Biochemist: The target is the glutaredoxin-like protein NrdH from Bacillaceae: MSKKIIVYTTNDCIECTMVKQVLTEEGIPFEVRDISVNHEYQKEVEKYGYLGVPVTIAGDKAVKGFTNELKEIIEMAKQEKLF

The starting nanobody, numbered sequentially along its chain, is: QVQLVETGGGLVQPGGSLRLSCTASGFTFSDYAMNWVRQAPGKGLEWLSRILPGIDLAKYADSVKGRFTISRDNAKNTLYLQMNSLQPDDTAVYFCARSRISARTARYYIDSWGQGTQVTVSS

Structural biologist: Every structure and binding outcome here comes from computation rather than measurement.

Biochemist: Categorise the nanobody mutation D56->L: affinity-enhancing, affinity-reducing or affinity-neutral?

Structural biologist: Predicted to be affinity-reducing. D56, in CDR2, makes backbone hydrogen bonds with target N68 and K71, plus a salt bridge to K71. With leucine, no reliable pose emerges. A hydrophobic side chain probably suits this polar spot poorly. The starting design remains our template, the best so far.

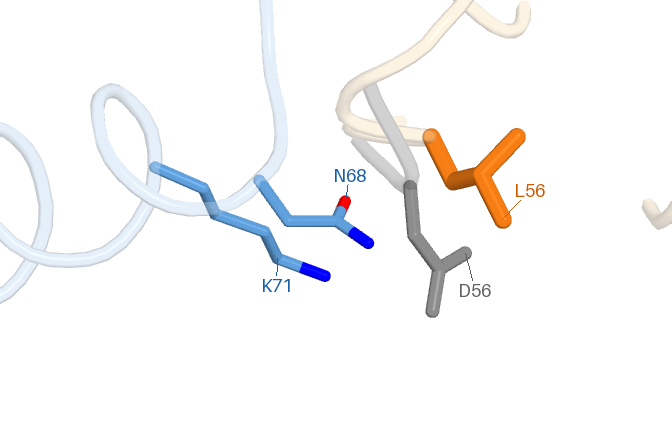
D56->L beside target N68 and K71, with the old side chain gray, the new one orange and target residues blue. Dashes in these pictures mark polar contacts in a single prediction; the text counts only contacts that most of the models share.

Biochemist: Tell me what I55->L does to affinity.

Structural biologist: Lowers it, in the prediction. I55 in CDR2 rests against target F66, T67, L70 and K71. Leucine keeps the first two but trades L70 and K71 for N68. Both side chains are hydrophobic, so where they branch seems to matter.

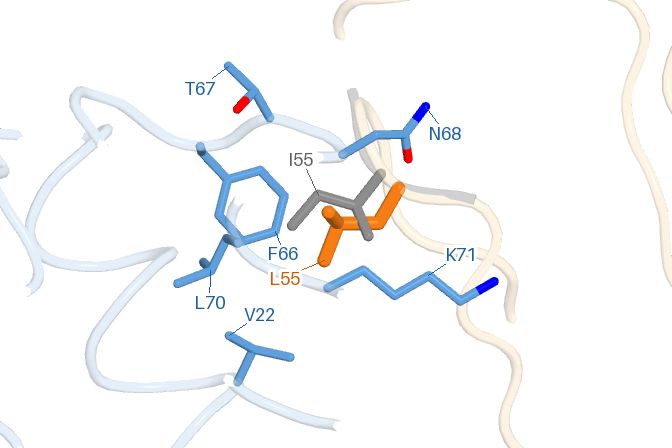
I55->L with target V22, F66, T67, N68, L70 and K71.

Biochemist: Evaluate L52->I: better binder, worse binder or equivalent?

Structural biologist: A far worse binder, as modelled. L52 in CDR2 lies against target V22 and F66, whereas the isoleucine variant cannot be placed with confidence. Branching next to the backbone may fit this hydrophobic patch badly.

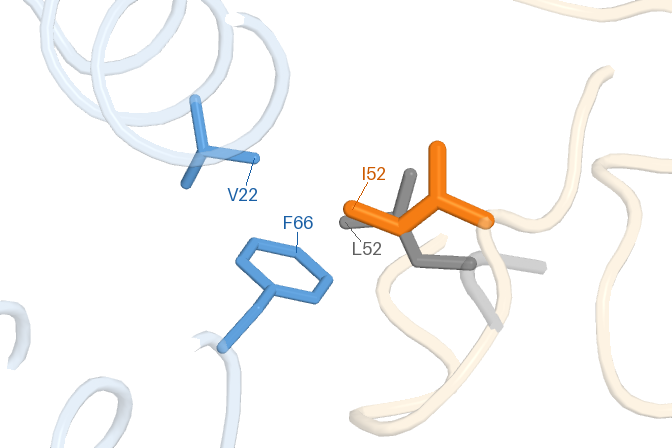
L52->I with target V22 and F66.

Biochemist: Would you keep or drop D56->R + L57->I?

Structural biologist: Drop it; predicted binding suffers greatly, and no dependable pose remains. Arginine puts a positive charge where aspartate pairs with target K71, which could cause repulsion. Neighbouring L57 only grazes target V22, E26 and K71, but this step cannot apportion the blame.

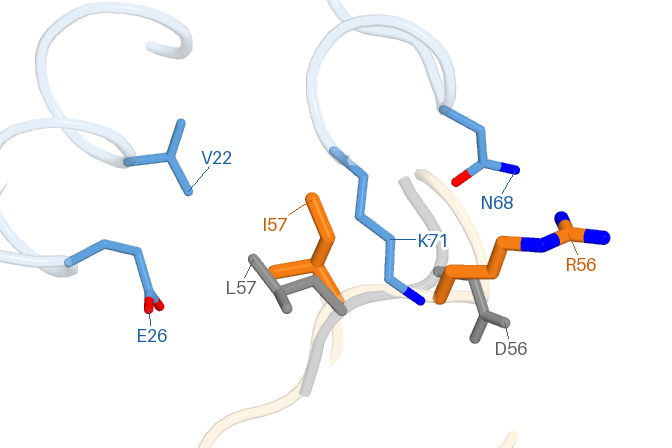
D56->R + L57->I laid onto the template's pose, with target V22, E26, N68 and K71.

Biochemist: How would you categorise A103->L?

Structural biologist: Affinity-enhancing, by prediction. In CDR3, A103 hardly reaches target I14 and T17, while leucine settles against D12 and I14, plausibly burying more nonpolar surface. The gain comes even though binder D56 loses its salt bridge to target K71. This becomes the template.

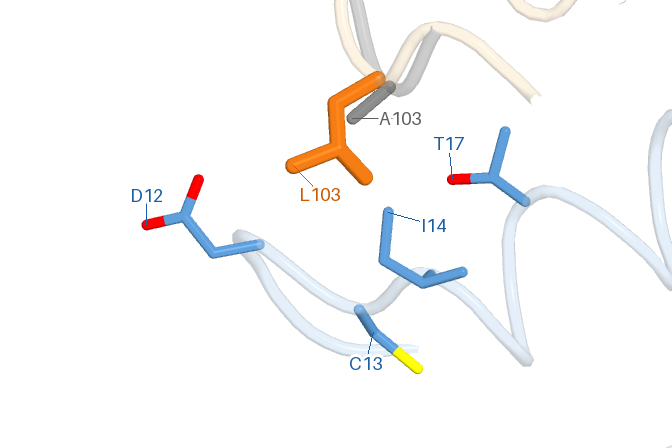
A103->L with target D12, C13, I14 and T17.

Biochemist: What does S102->D do to affinity?

Structural biologist: Leaves it about unchanged in the model. Serine and aspartate both merely brush target T17, so the new charge appears to have no partner. Binder L103 picks up contact with T17, without evident benefit. The template keeps serine.

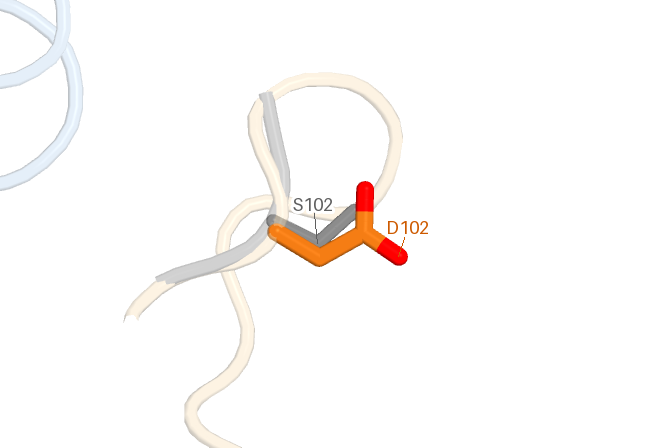
S102->D, with no target residue near enough to draw.

Biochemist: Is D56->G + A106->E better, worse or equivalent?

Structural biologist: Roughly equivalent in predicted binding. A106 in CDR3 skims target T17 and Q21, whereas glutamate leans on T17 and forms a salt bridge with K20. Glycine, however, gives up the hydrogen bonds to target N68 and K71, while binder L52 and I55 lose their packing against F66 and L70, respectively. A gain and a loss may cancel. Neither mutation is adopted at this step.

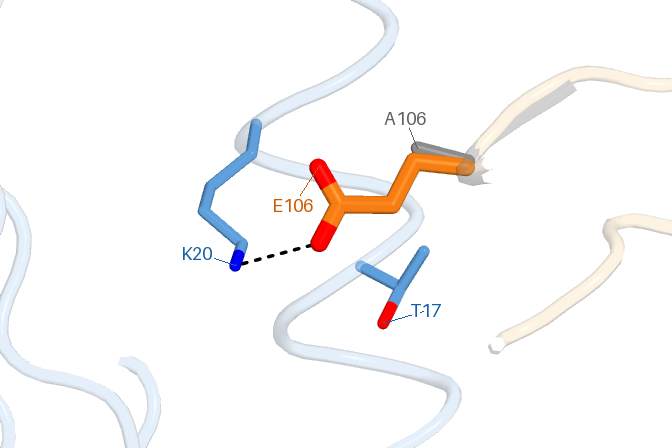
A106->E with target T17 and K20.

Biochemist: Would you keep L52->F + G54->Y?

Structural biologist: Keep it; computed binding improves. In this template L52 packs only against target F66, and phenylalanine reaches V22 as well. G54 has just glancing contact with target F66, T67 and N68, while tyrosine lies against M18 and F66. The two CDR2 rings probably cover the hydrophobic patch more fully, though neither can take sole credit. Meanwhile, binder K59 switches its salt bridge from target E25 to E26, and binder I55 loses target L70. Both mutations enter the template.

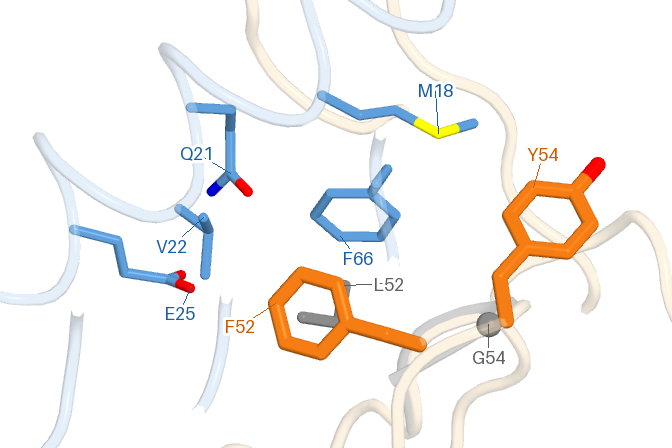
L52->F + G54->Y with target M18, Q21, V22, E25 and F66.

Biochemist: Categorise F52->A + D56->G.

Structural biologist: Strongly affinity-reducing, as predicted, with no trustworthy pose. Alanine removes the ring that meets target V22 and F66, and glycine replaces a residue hydrogen-bonded to N68 and K71. Stripping two CDR2 supports together is probably too much, though their shares cannot be separated.

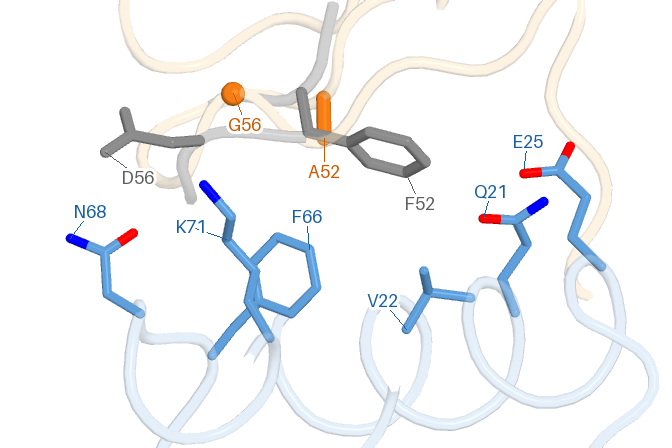
F52->A + D56->G with target Q21, V22, E25, F66, N68 and K71.

Biochemist: Tell me what F52->V + Y54->H does to affinity.

Structural biologist: Lowers it, according to the model. Both smaller residues still meet target F66, but valine loses V22 and histidine loses M18. Binder I55 also slips off target K71, and binder K59 loses its bridge to E26. Touching F66 seems insufficient without covering the surface around it.

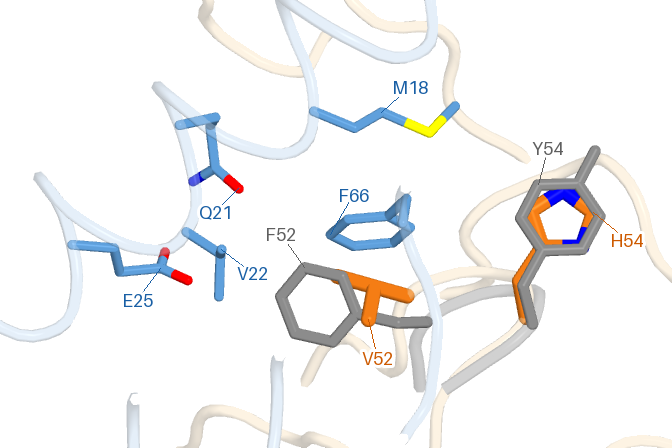
F52->V + Y54->H with target M18, Q21, V22, E25 and F66.

Biochemist: Evaluate L57->N against the template.

Structural biologist: A far worse predicted binder. L57 only lightly touches target V22 and I74, yet with asparagine the nanobody adopts a different pose, where that residue grazes target I14. Such faint contacts don't explain the loss. Leucine might help support the shape of CDR2.

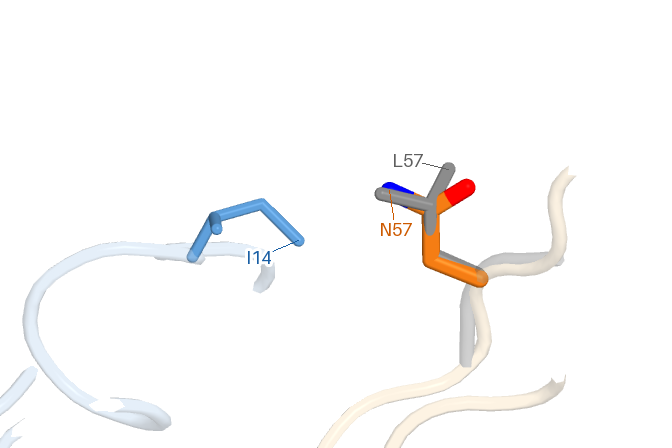
L57->N near target I14, with the old binder laid onto the new pose.

Biochemist: Keep or drop I55->Q?

Structural biologist: Drop it; expected binding suffers badly. Isoleucine nestles against target F66, T67 and K71, and the glutamine variant finds no convincing pose. A flexible polar amide is presumably a poor substitute for compact hydrocarbon there.

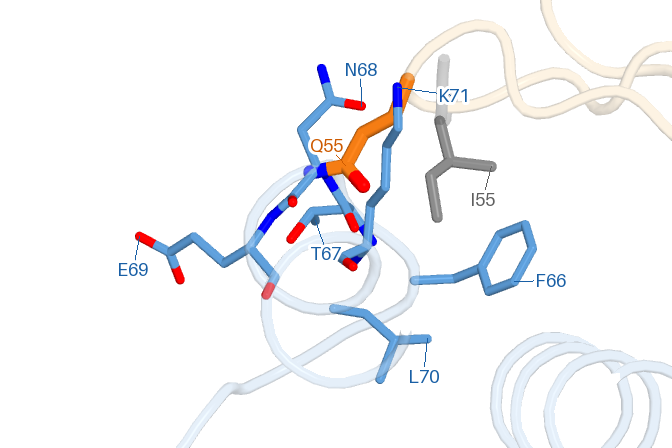
I55->Q laid onto the template's pose, with target F66 through K71.

Biochemist: Which category fits I101->L + L103->N?

Structural biologist: Affinity-reducing, in the prediction. I101 in CDR3 sits against target T17, M18 and Q21, and leucine retains these while adding I14. Asparagine at 103 keeps target I14 and hydrogen-bonds to T17, but loses D12. That bond may not repay the cost of burying a polar group, although either mutation could be responsible.

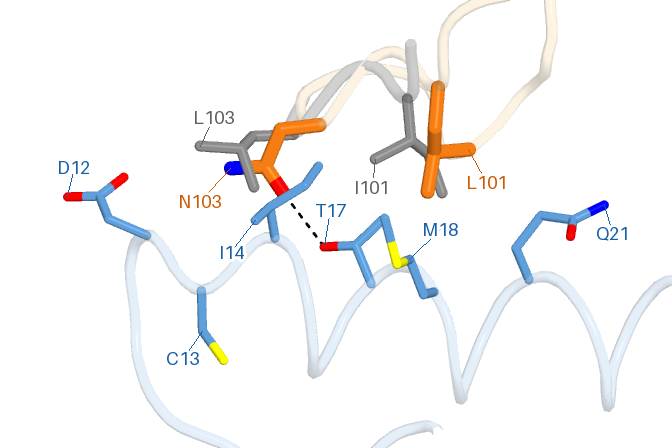
I101->L + L103->N with target D12, C13, I14, T17, M18 and Q21.

Biochemist: What does A106->E alone do to affinity?

Structural biologist: Raises it, as computed. Where alanine scarcely reaches target T17 and Q21, glutamate rests on T17 and pairs with K20. Complementary charge is the likely reason, and it suggests that D56->G masks this benefit in the earlier pairing, though the templates differ. E106 joins the template.

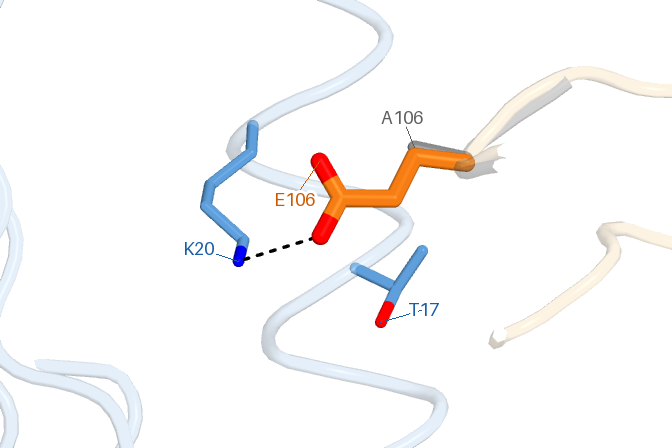
A106->E with target T17 and K20.

Biochemist: Evaluate Y108->F: better, worse or equivalent?

Structural biologist: A far worse binder, by prediction. Either ring at this CDR3 position lies against target Q21, and binder I101 even gains contact with target I14. The tyrosine hydroxyl appears important, but the contacts don't show why.

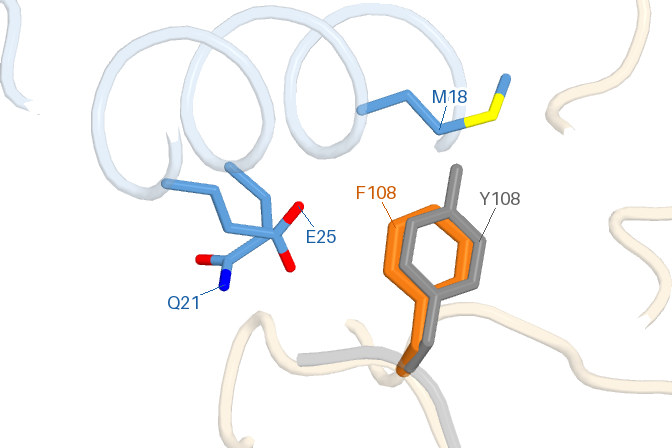
Y108->F with target M18, Q21 and E25.

Biochemist: Would you keep E106->K?

Structural biologist: Drop it; modelled binding suffers. Lysine preserves the contact with target T17, but the salt bridge to K20 gives way to two positive charges close together. That supports charge, beyond side-chain length, as the source of glutamate's advantage.

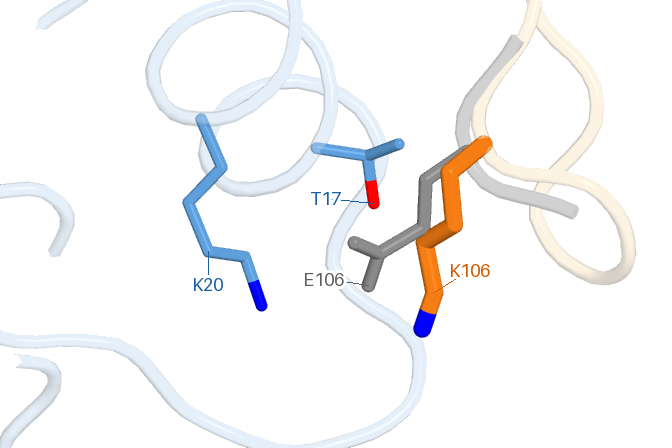
E106->K with target T17 and K20.

Biochemist: Categorise I55->Q on the present template.

Structural biologist: Again predicted to be strongly affinity-reducing. Without isoleucine against target F66, T67 and K71, the pose is uncertain. The added salt bridge in CDR3 apparently cannot compensate for disrupted packing in CDR2.

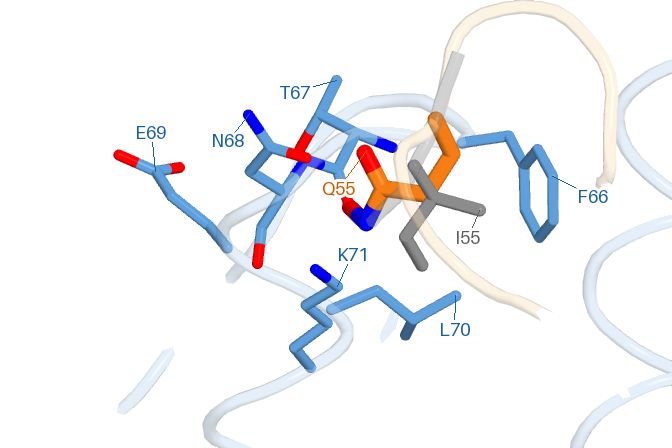
I55->Q with target F66 through K71.

Biochemist: Tell me what Y54->F does to affinity.

Structural biologist: Leaves predicted affinity about the same. Both rings cover target M18 and F66, so this hydroxyl seems dispensable, unlike that of binder Y108. The template keeps tyrosine.

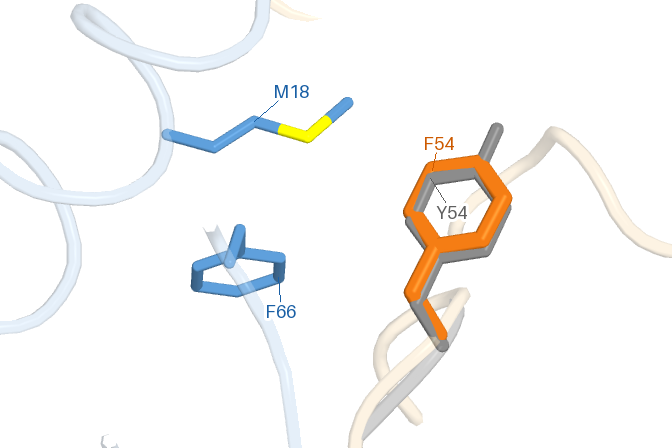
Y54->F with target M18 and F66.

Biochemist: Which design comes out best overall?

Structural biologist: The one carrying L52->F + G54->Y + A103->L + A106->E. It is predicted to bind far better than the start, with a confidently modelled interface: QVQLVETGGGLVQPGGSLRLSCTASGFTFSDYAMNWVRQAPGKGLEWLSRIFPYIDLAKYADSVKGRFTISRDNAKNTLYLQMNSLQPDDTAVYFCARSRISLRTERYYIDSWGQGTQVTVSS

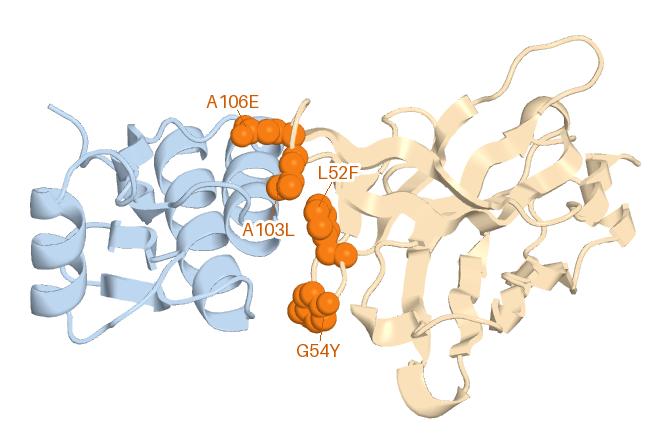
The final complex, with the target pale blue, the binder pale orange and side chains that differ from the start as orange spheres.

Biochemist: So what does this target want from a binder?

Structural biologist: The predictions favor broad hydrophobic coverage of target M18, V22 and F66. In CDR2, that means F52 together with tyrosine or phenylalanine at 54, and isoleucine at 55 against target F66, T67 and K71. Binder D56 supplies hydrogen bonds to target N68 and K71. Binder P53 also meets target M18, and binder R50 and K59 meet E25, though these positions are never varied.

In CDR3, they favor I101 along the target helix at T17, M18 and Q21, leucine at 103 against target D12 and I14, and glutamate at 106 opposite target K20. Binder Y108 and L57 look worth preserving, even though their contacts don't reveal why.

They argue against shrinking both rings at binder positions 52 and 54, changing the branching at 55, putting isoleucine at 52, or placing polar amides at 55 or 57. They also disfavor leucine and probably arginine at 56, a positive charge at 106, and removing the hydroxyl at 108.